# Reading a nanobody interface, swap by swap

The target is an acyl carrier protein from Streptomyces.

Target sequence: MLVSYQTLAGYVSYHFGIEAETLRPDLTFEDLEMDSLALMELVVVIESETGIQIPDDAGEIGPHTTLAEAAAAVSRIAECAAR

Starting nanobody, numbered sequentially along the chain: QVQLVESGGGLVQAGDSLRLSCAASGRTSGLRSMAWFRQAPGKEREFVAAILLKTGVTYYADSVRGRFTISKDNAKNTVNLRMNSLKSEDTAIYYCAASERRGFGRYLEPDFYNYWGQGTQVTVSS

Co-folded model of the target and the binder:
Amino acid sequence: MLVSYQTLAGYVSYHFGIEAETLRPDLTFEDLEMDSLALMELVVVIESETGIQIPDDAGEIGPHTTLAEAAAAVSRIAECAAR
Amino acid sequence: QVQLVESGGGLVQAGDSLRLSCAASGRTSGLRSMAWFRQAPGKEREFVAAILLKTGVTYYADSVRGRFTISKDNAKNTVNLRMNSLKSEDTAIYYCAASERRGFGRYLEPDFYNYWGQGTQVTVSS
């Protein structure tokens, strides 16, 4: 299962009330001023919406991760889990 | 210290458009976000829209989404609110607010903002 940038941006927009048109693939979570609690909430949203279980040690999803990189990381995790 | 000055308010008819401006002056280099709030007579001050100054990321209240647009002029530390399809329920005093704080998820809260303008009246008649 692939999670596109647009799918991830939609989760961010809907859950956090950010206007989707102002989101860009190269923005980091730090650029959105998200703290560790907000990132944890986003991970929970992704897991709930997709059914993908994201490991606690998935280091590719952090403050300096871009939205595009996060989508790619979730997709990779999902592909590994589906095997 | 930061001073905020709103302009552009006035009396308009329902369905009209109006543009508000907020100019920030003083020690503005630390500002991270600016926002518009409004207060109708007898009501609590309510969030309208916010913008992160570094990135241009924006937030809107559901009641104005699709009708209002917040934007910034990077060269002047000026934030604008373009209000289209105005309704009588948009009648209020509109306040500009600004913050130096990091605070994801708190942009809707008036107490998040350090600086406030004096407000500009918008009146929408039918």

Every structure here is a computer model, and every effect on binding is predicted from those models rather than measured.

## Round 1

Where does G56L/G103D/Y107E belong: stronger binder, weaker binder, or no change?

Prediction: Weaker binder.

In the starting design, G56 in CDR2 grazes target T22. In CDR3, G103 grazes target E33 and Y107 hydrogen-bonds to it. The variant has no reliable placement on the target. Two new acids near E33 may repel it, though the swaps cannot be judged separately. The starting design remains the current lead.

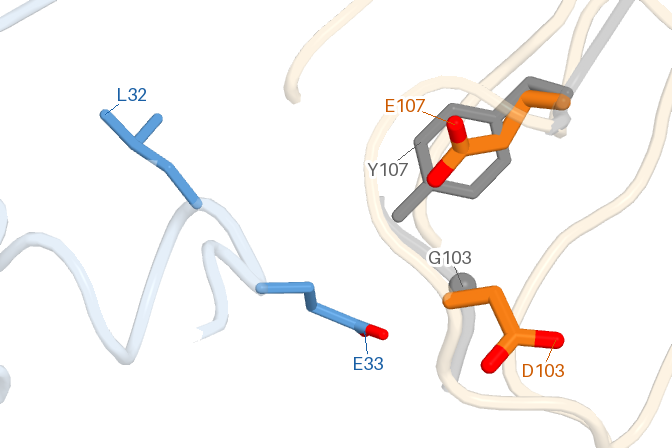
Y107E and G103D near target L32 and E33, with old side chains gray, new ones orange and target residues blue. Throughout, dashed lines are the polar contacts of just the one model drawn; a bond that most other predictions lack is treated as absent in the text.

## Round 2

Would you expect R32V/T55N/T58L to make a better or a worse binder?

Prediction: A worse binder.

Binder R32, in CDR1, forms a salt bridge with target E33. In CDR2, T55 rests against target L27 and D31, while T58 hydrogen-bonds with target E19 and T22. The model cannot settle on a pose for the variant. Valine cannot keep the salt bridge, but any of these swaps could contribute, and none is kept.

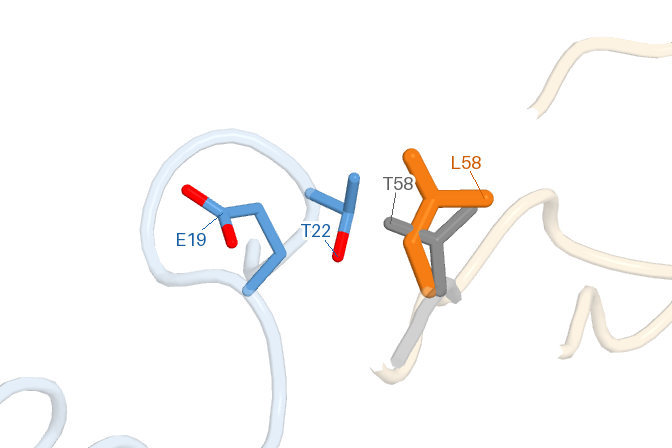
T58L beside target E19 and T22.

## Round 3

Does G103W improve binding to the target?

Prediction: No, it makes binding worse.

Binder G103 only brushes target E33, yet tryptophan here leaves the binding pose uncertain. The loop may lack room for a large ring, or may need a backbone shape that glycine adopts easily. Glycine stays.

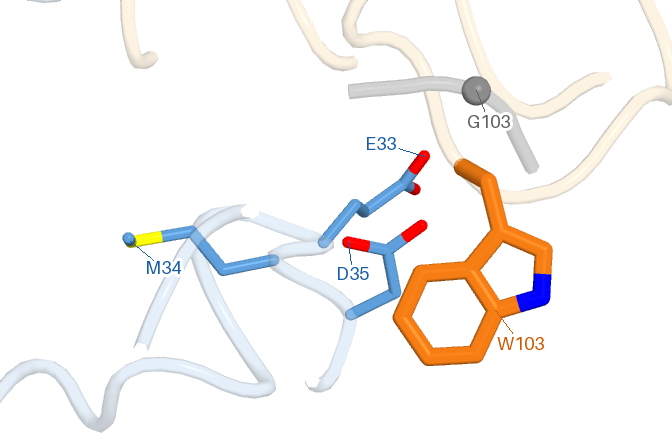
G103W overlaid on the earlier design's pose, with target E33, M34 and D35.

## Round 4

Does the Y59L variant represent an improvement in binding?

Prediction: No, a regression.

Binder Y59, in CDR2, lies against G17 and I18 in a target loop. With leucine, no dependable pose emerges. Leucine is hydrophobic too, so the broad, flat ring may be what this surface needs. Tyrosine stays.

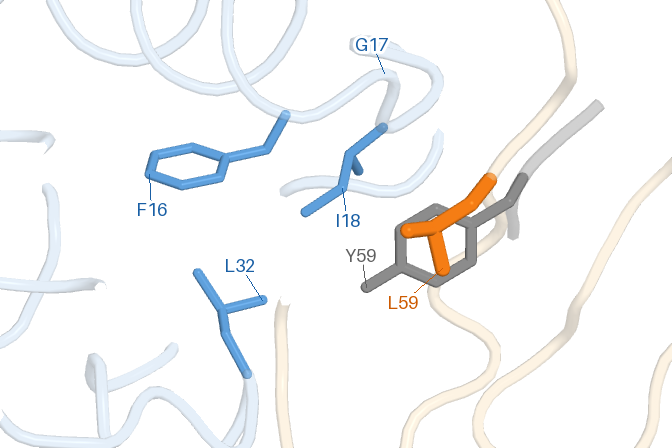
Y59L with target F16, G17, I18 and L32.

## Round 5

How would you characterise the binding outcome of T55V/R102K?

Prediction: Greatly improved binding.

Binder V55 keeps threonine's backbone hydrogen bond to target R24 and its contacts with L27 and D31. It has nearly the same shape, with a methyl replacing the hydroxyl, which may suit the neighbouring leucine. In CDR3, R102 only skimmed target E30 and E33, whereas K102 settles against E33.

Either swap could account for the gain, and both enter the current lead.

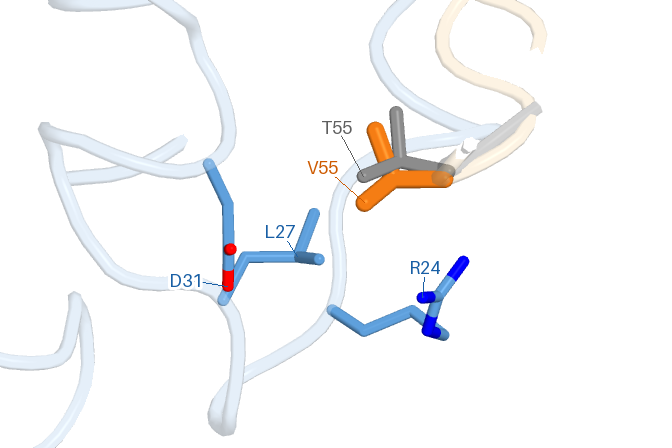
T55V among target R24, L27 and D31.

## Round 6

Is R32H/L52K/F104V a stronger binder, a weaker binder, or no different?

Prediction: A stronger binder.

Binder H32 gives up arginine's salt bridge to target E33, but in CDR2, K52 forms one of its own, replacing a leucine that touched target L32 and E33. In CDR3, V104 retains phenylalanine's contacts with target F16 and M34, loses A38, and gains a backbone-to-backbone hydrogen bond with E33. Binder G103 also gains a backbone hydrogen bond to E33, while Y107 loses its bond to that residue.

The gain may come from this reorganisation around E33. All three swaps are carried forward.

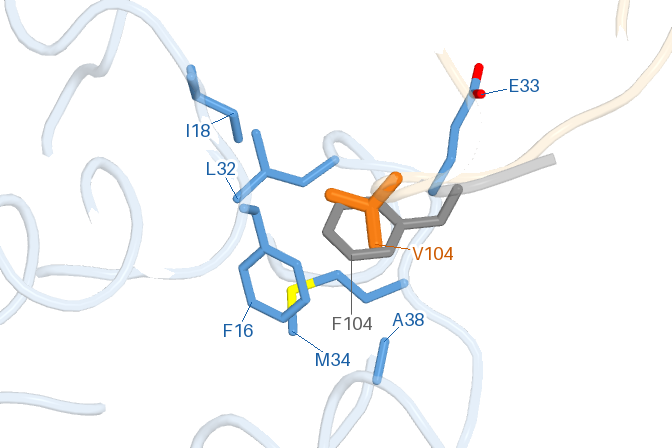
F104V with target F16, I18, L32, E33, M34 and A38.

## Round 7

Does K102R/V104F/Y107R turn the current lead into a better or a worse binder?

Prediction: A much worse binder.

Binder K102 sits against target E33, V104 against F16 and M34, and Y107 against G17. After the swaps, the model finds no convincing arrangement. Two of them restore starting residues, which may no longer fit their altered surroundings, but the cause is not isolated. The current lead stands.

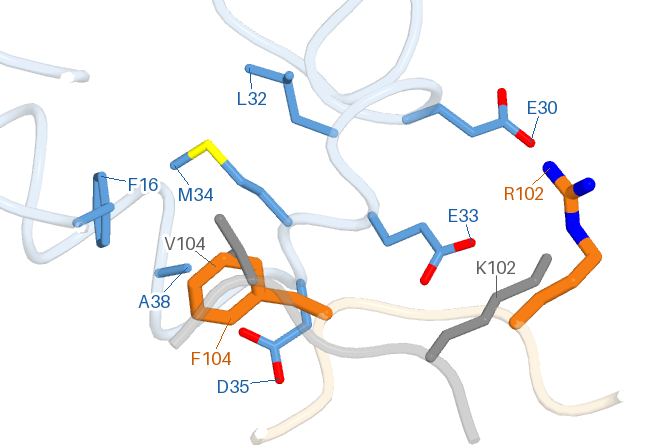
V104F and K102R near target F16, E33, M34 and A38.

## Round 8

Does K52M/G56N/Y107W improve binding?

Prediction: No, it makes binding far worse.

Methionine resembles lysine in length but has no charge, so it cannot preserve binder K52's salt bridge with target E33. The other swaps add bulk where binder G56 grazes target T22 and Y107 meets target G17. With no trustworthy pose to inspect, the lost charge is only a suspect. All three are dropped.

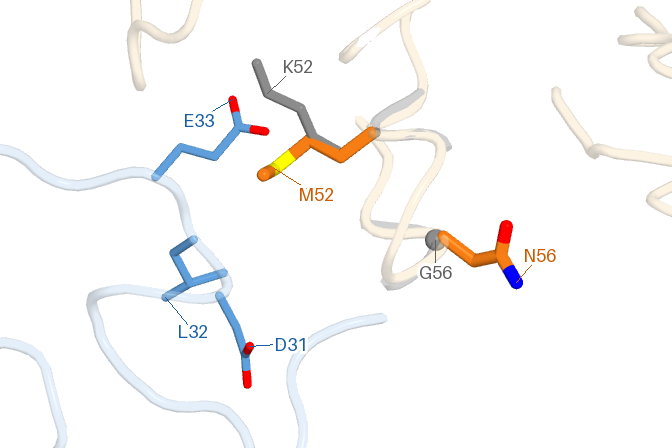
K52M and G56N near target D31, L32 and E33.

## Round 9

Is the K52E/Y107R variant an improvement?

Prediction: No, a regression.

Binder E52 puts a negative charge close to target E33, turning a salt bridge into a likely repulsion. Binder R107 forms its own salt bridge with E33, where tyrosine had touched G17, but this apparently does not compensate. The current lead is unchanged.

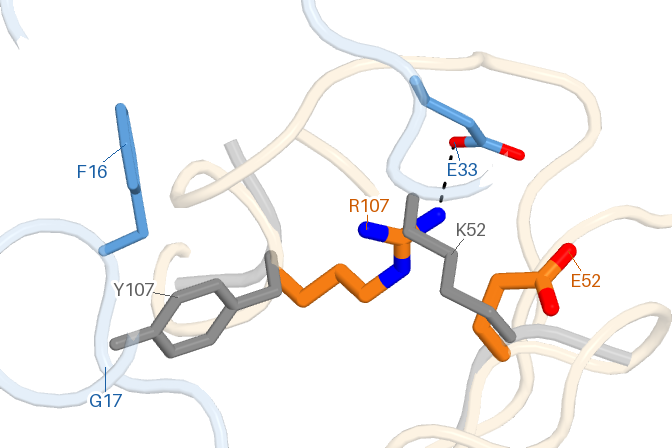
K52E and Y107R with target F16, G17 and E33.

## Round 10

What is the binding outcome of Y59L, now made on the current lead?

Prediction: Severely impaired binding.

Binder Y59 still covers target G17 and I18, and leucine again leaves the complex without a well-defined pose. The same single swap has now lost ground in two backgrounds, good evidence that the model depends on this tyrosine. It is retained.

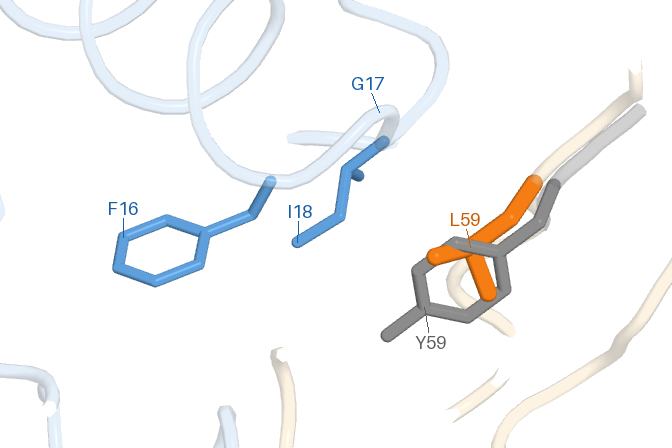
Y59L beside target F16, G17 and I18.

## Round 11

Which bin fits G105Y: stronger binder, weaker binder, or no change?

Prediction: Stronger binder.

Binder G105, in CDR3, has no lasting contact with the target. Tyrosine reaches helical target residues, lying against F16 and A38 and hydrogen-bonding to E41. A ring tipped with a hydroxyl suits a hydrophobic patch with an acid at its edge.

Binder V104 loses its backbone bond with target E33, but the new contacts seem to outweigh that. Y105 joins the current lead.

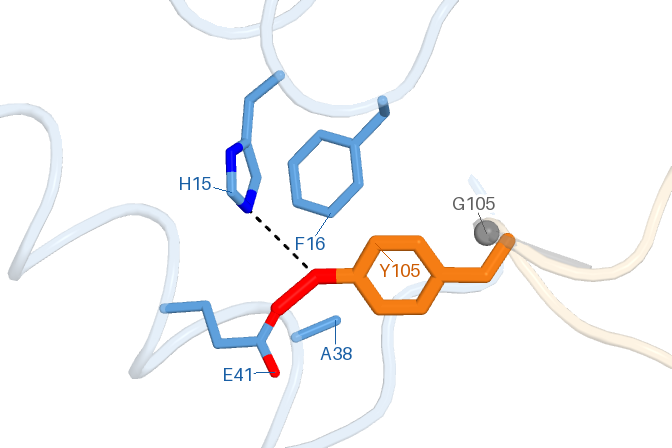
G105Y with target H15, F16, A38 and E41.

## Round 12

Would you judge K102D/Y107F a better or a worse binder?

Prediction: A far worse binder.

Binder D102 still touches target E33, as lysine did, but brings the opposite charge. F107 brushes target F16, much as tyrosine brushed F16 and G17. The contacts change little, so an acid beside an acid is a plausible but unproven explanation. Neither swap is kept.

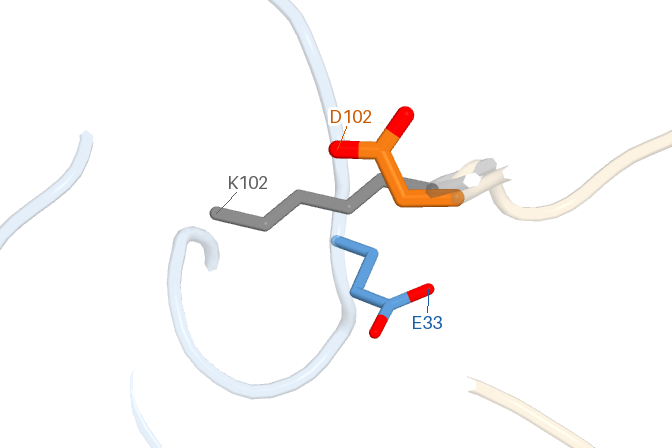
K102D next to target E33.

## Round 13

Does V57T/G103K improve binding to the target?

Prediction: No, it makes binding much worse.

Binder V57, in CDR2, nestles against target I18 and T22, and G103 makes a backbone hydrogen bond to target E33. The variant cannot be placed with confidence. Threonine adds polarity beside an isoleucine, while lysine, despite its complementary charge, may disturb the glycine's backbone shape. Either could be responsible, and both are set aside.

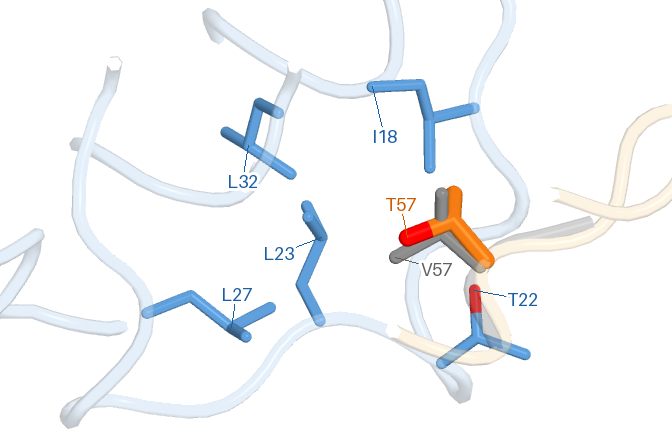
V57T overlaid on the earlier design's pose, with target I18, T22, L23, L27 and L32.

## Round 14

Does Y59D/K102A/Y107R represent an improvement in binding?

Prediction: No, a large regression.

The swaps remove binder Y59's ring from target G17 and I18, shorten K102 where it meets target E33, and replace Y107, which skims target F16 and G17. No credible pose results. Given the Y59L rounds, losing that ring may be enough on its own. The current lead holds.

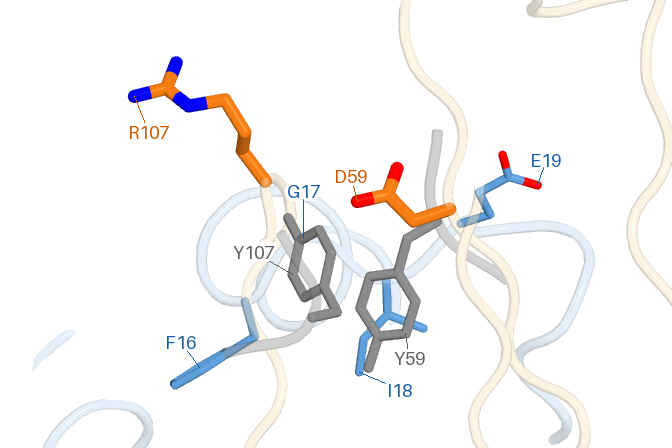
Y59D and Y107R near target F16, G17, I18 and E19.

## Round 15

How would you describe the binding outcome of T58N/Y105G?

Prediction: Impaired binding.

Binder N58 preserves threonine's contacts, including hydrogen bonds with target E19 and T22. These involve the backbone, which can make them tolerant of a side-chain change. G105, however, gives up tyrosine's hold on target F16, A38 and E41. Since it reverses the gain of round 11, it is the likelier cause. Both swaps are discarded.

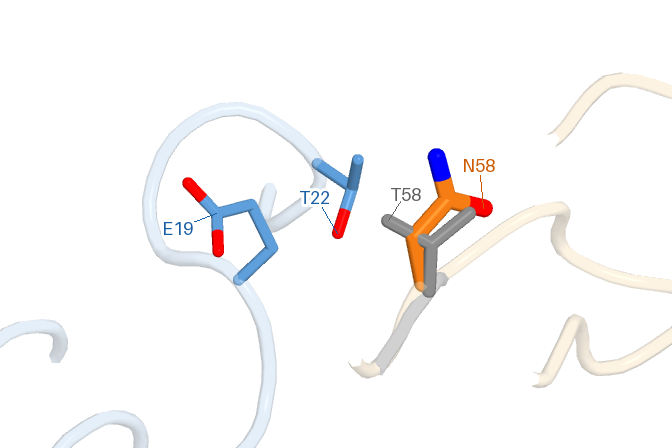
T58N beside target E19 and T22.

## Round 16

Would you sort K54H/V104W/Y107H as stronger, weaker, or unchanged?

Prediction: A much weaker binder.

Binder W104 spreads beyond valine's contacts with target F16 and M34 to reach I18, L32, E33 and A38. But H54, in CDR2, loses lysine's faint contact with target D31, and H107 loses tyrosine's with F16 and G17. Binder V57 also slips off target T22, and Y59 off G17.

The large ring may be levering CDR2 away, although it is not tested alone. More contact at one position need not help the whole interface. None of the swaps is kept.

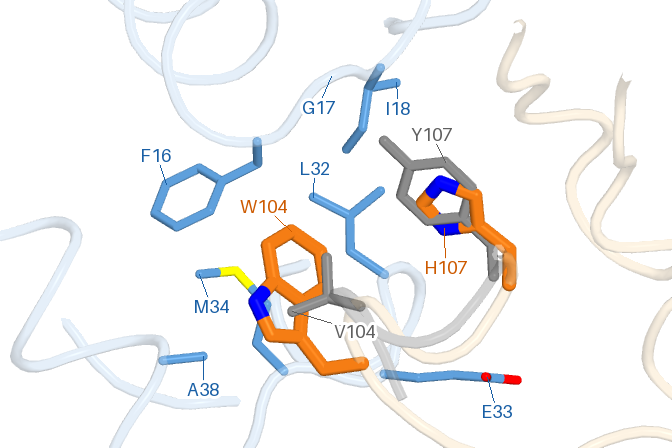
V104W and Y107H with target F16, G17, I18, L32, E33, M34 and A38.

## Round 17

Does Y107R by itself make a better or a worse binder?

Prediction: A better binder.

Binder Y107 only skims target F16 and G17, and arginine makes no persistent contact at all. The gains appear elsewhere: binder H32 hydrogen-bonds to target E33, V104 reaches target L32, and R106 forms a backbone-to-backbone hydrogen bond with target F16. The effect seems indirect, perhaps letting the loops seat more closely.

In rounds 7, 9 and 14, companion swaps or a different background may have hidden this benefit. R107 enters the current lead.

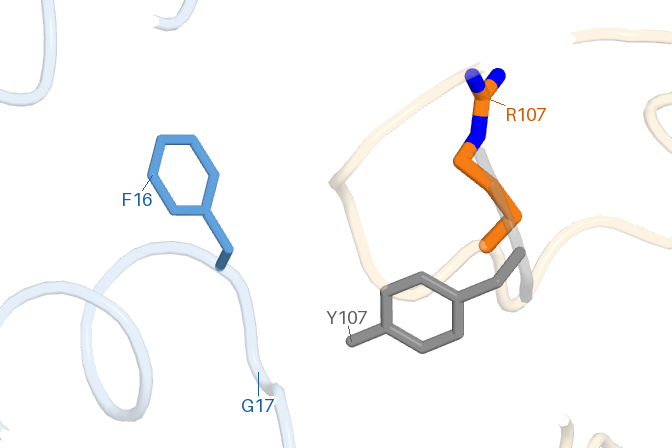
Y107R near target F16 and G17.

## Round 18

Does R106K improve binding?

Prediction: No, it is roughly neutral.

Binder K106, in CDR3, keeps arginine's positive charge and the same hydrogen bond with target F16. That bond joins two backbones, which probably explains why the exchange matters so little. R106 stays.

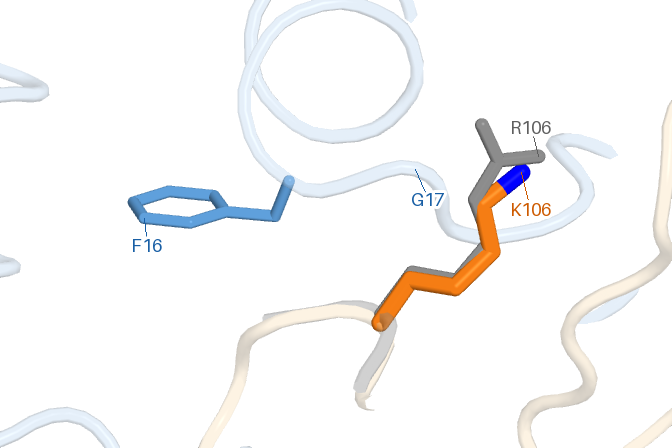
R106K near target F16 and G17.

## The resulting design

The best design is the one from round 17, carrying R32H/L52K/T55V/R102K/F104V/G105Y/Y107R. It is predicted to bind far better than the start, with a confidently modelled interface.

Final sequence: QVQLVESGGGLVQAGDSLRLSCAASGRTSGLHSMAWFRQAPGKEREFVAAIKLKVGVTYYADSVRGRFTISKDNAKNTVNLRMNSLKSEDTAIYYCAASERKGVYRRLEPDFYNYWGQGTQVTVSS

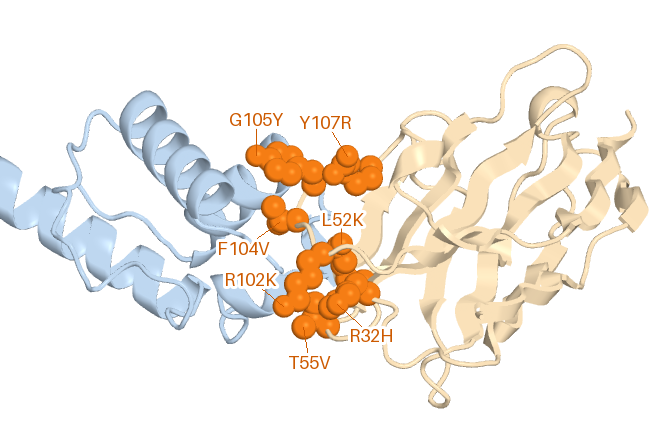
The whole final complex, with the target pale blue, the binder pale orange and side chains that differ from the start as orange spheres.

## What this target wants

Around target E33, the predictions favor positive charges and hydrogen-bond donors: binder K52 for the salt bridge, supported by H32, K102 and the backbone of G103.

On the hydrophobic patch of target F16, L32, M34 and A38, they favor a compact valine at binder position 104 beside a tyrosine at 105, whose hydroxyl reaches target E41. The backbone of binder 106 bonds to F16 with either arginine or lysine, and arginine at 107 appears to help indirectly.

Along the target stretch from G17 to D31, the models favor binder Y59's ring over G17 and I18, small hydrophobic side chains at 55 and 57, and backbone hydrogen bonds at 55 and 58. Framework residues Y60 and R65 meet target E19, the latter through a salt bridge, though neither was varied.

The predictions argue against replacing binder Y59 or Y105 with smaller residues and against crowding G103. With less certainty, because those swaps came in groups, they also argue against acids near target E33 and large rings at 104 in the remodelled interface.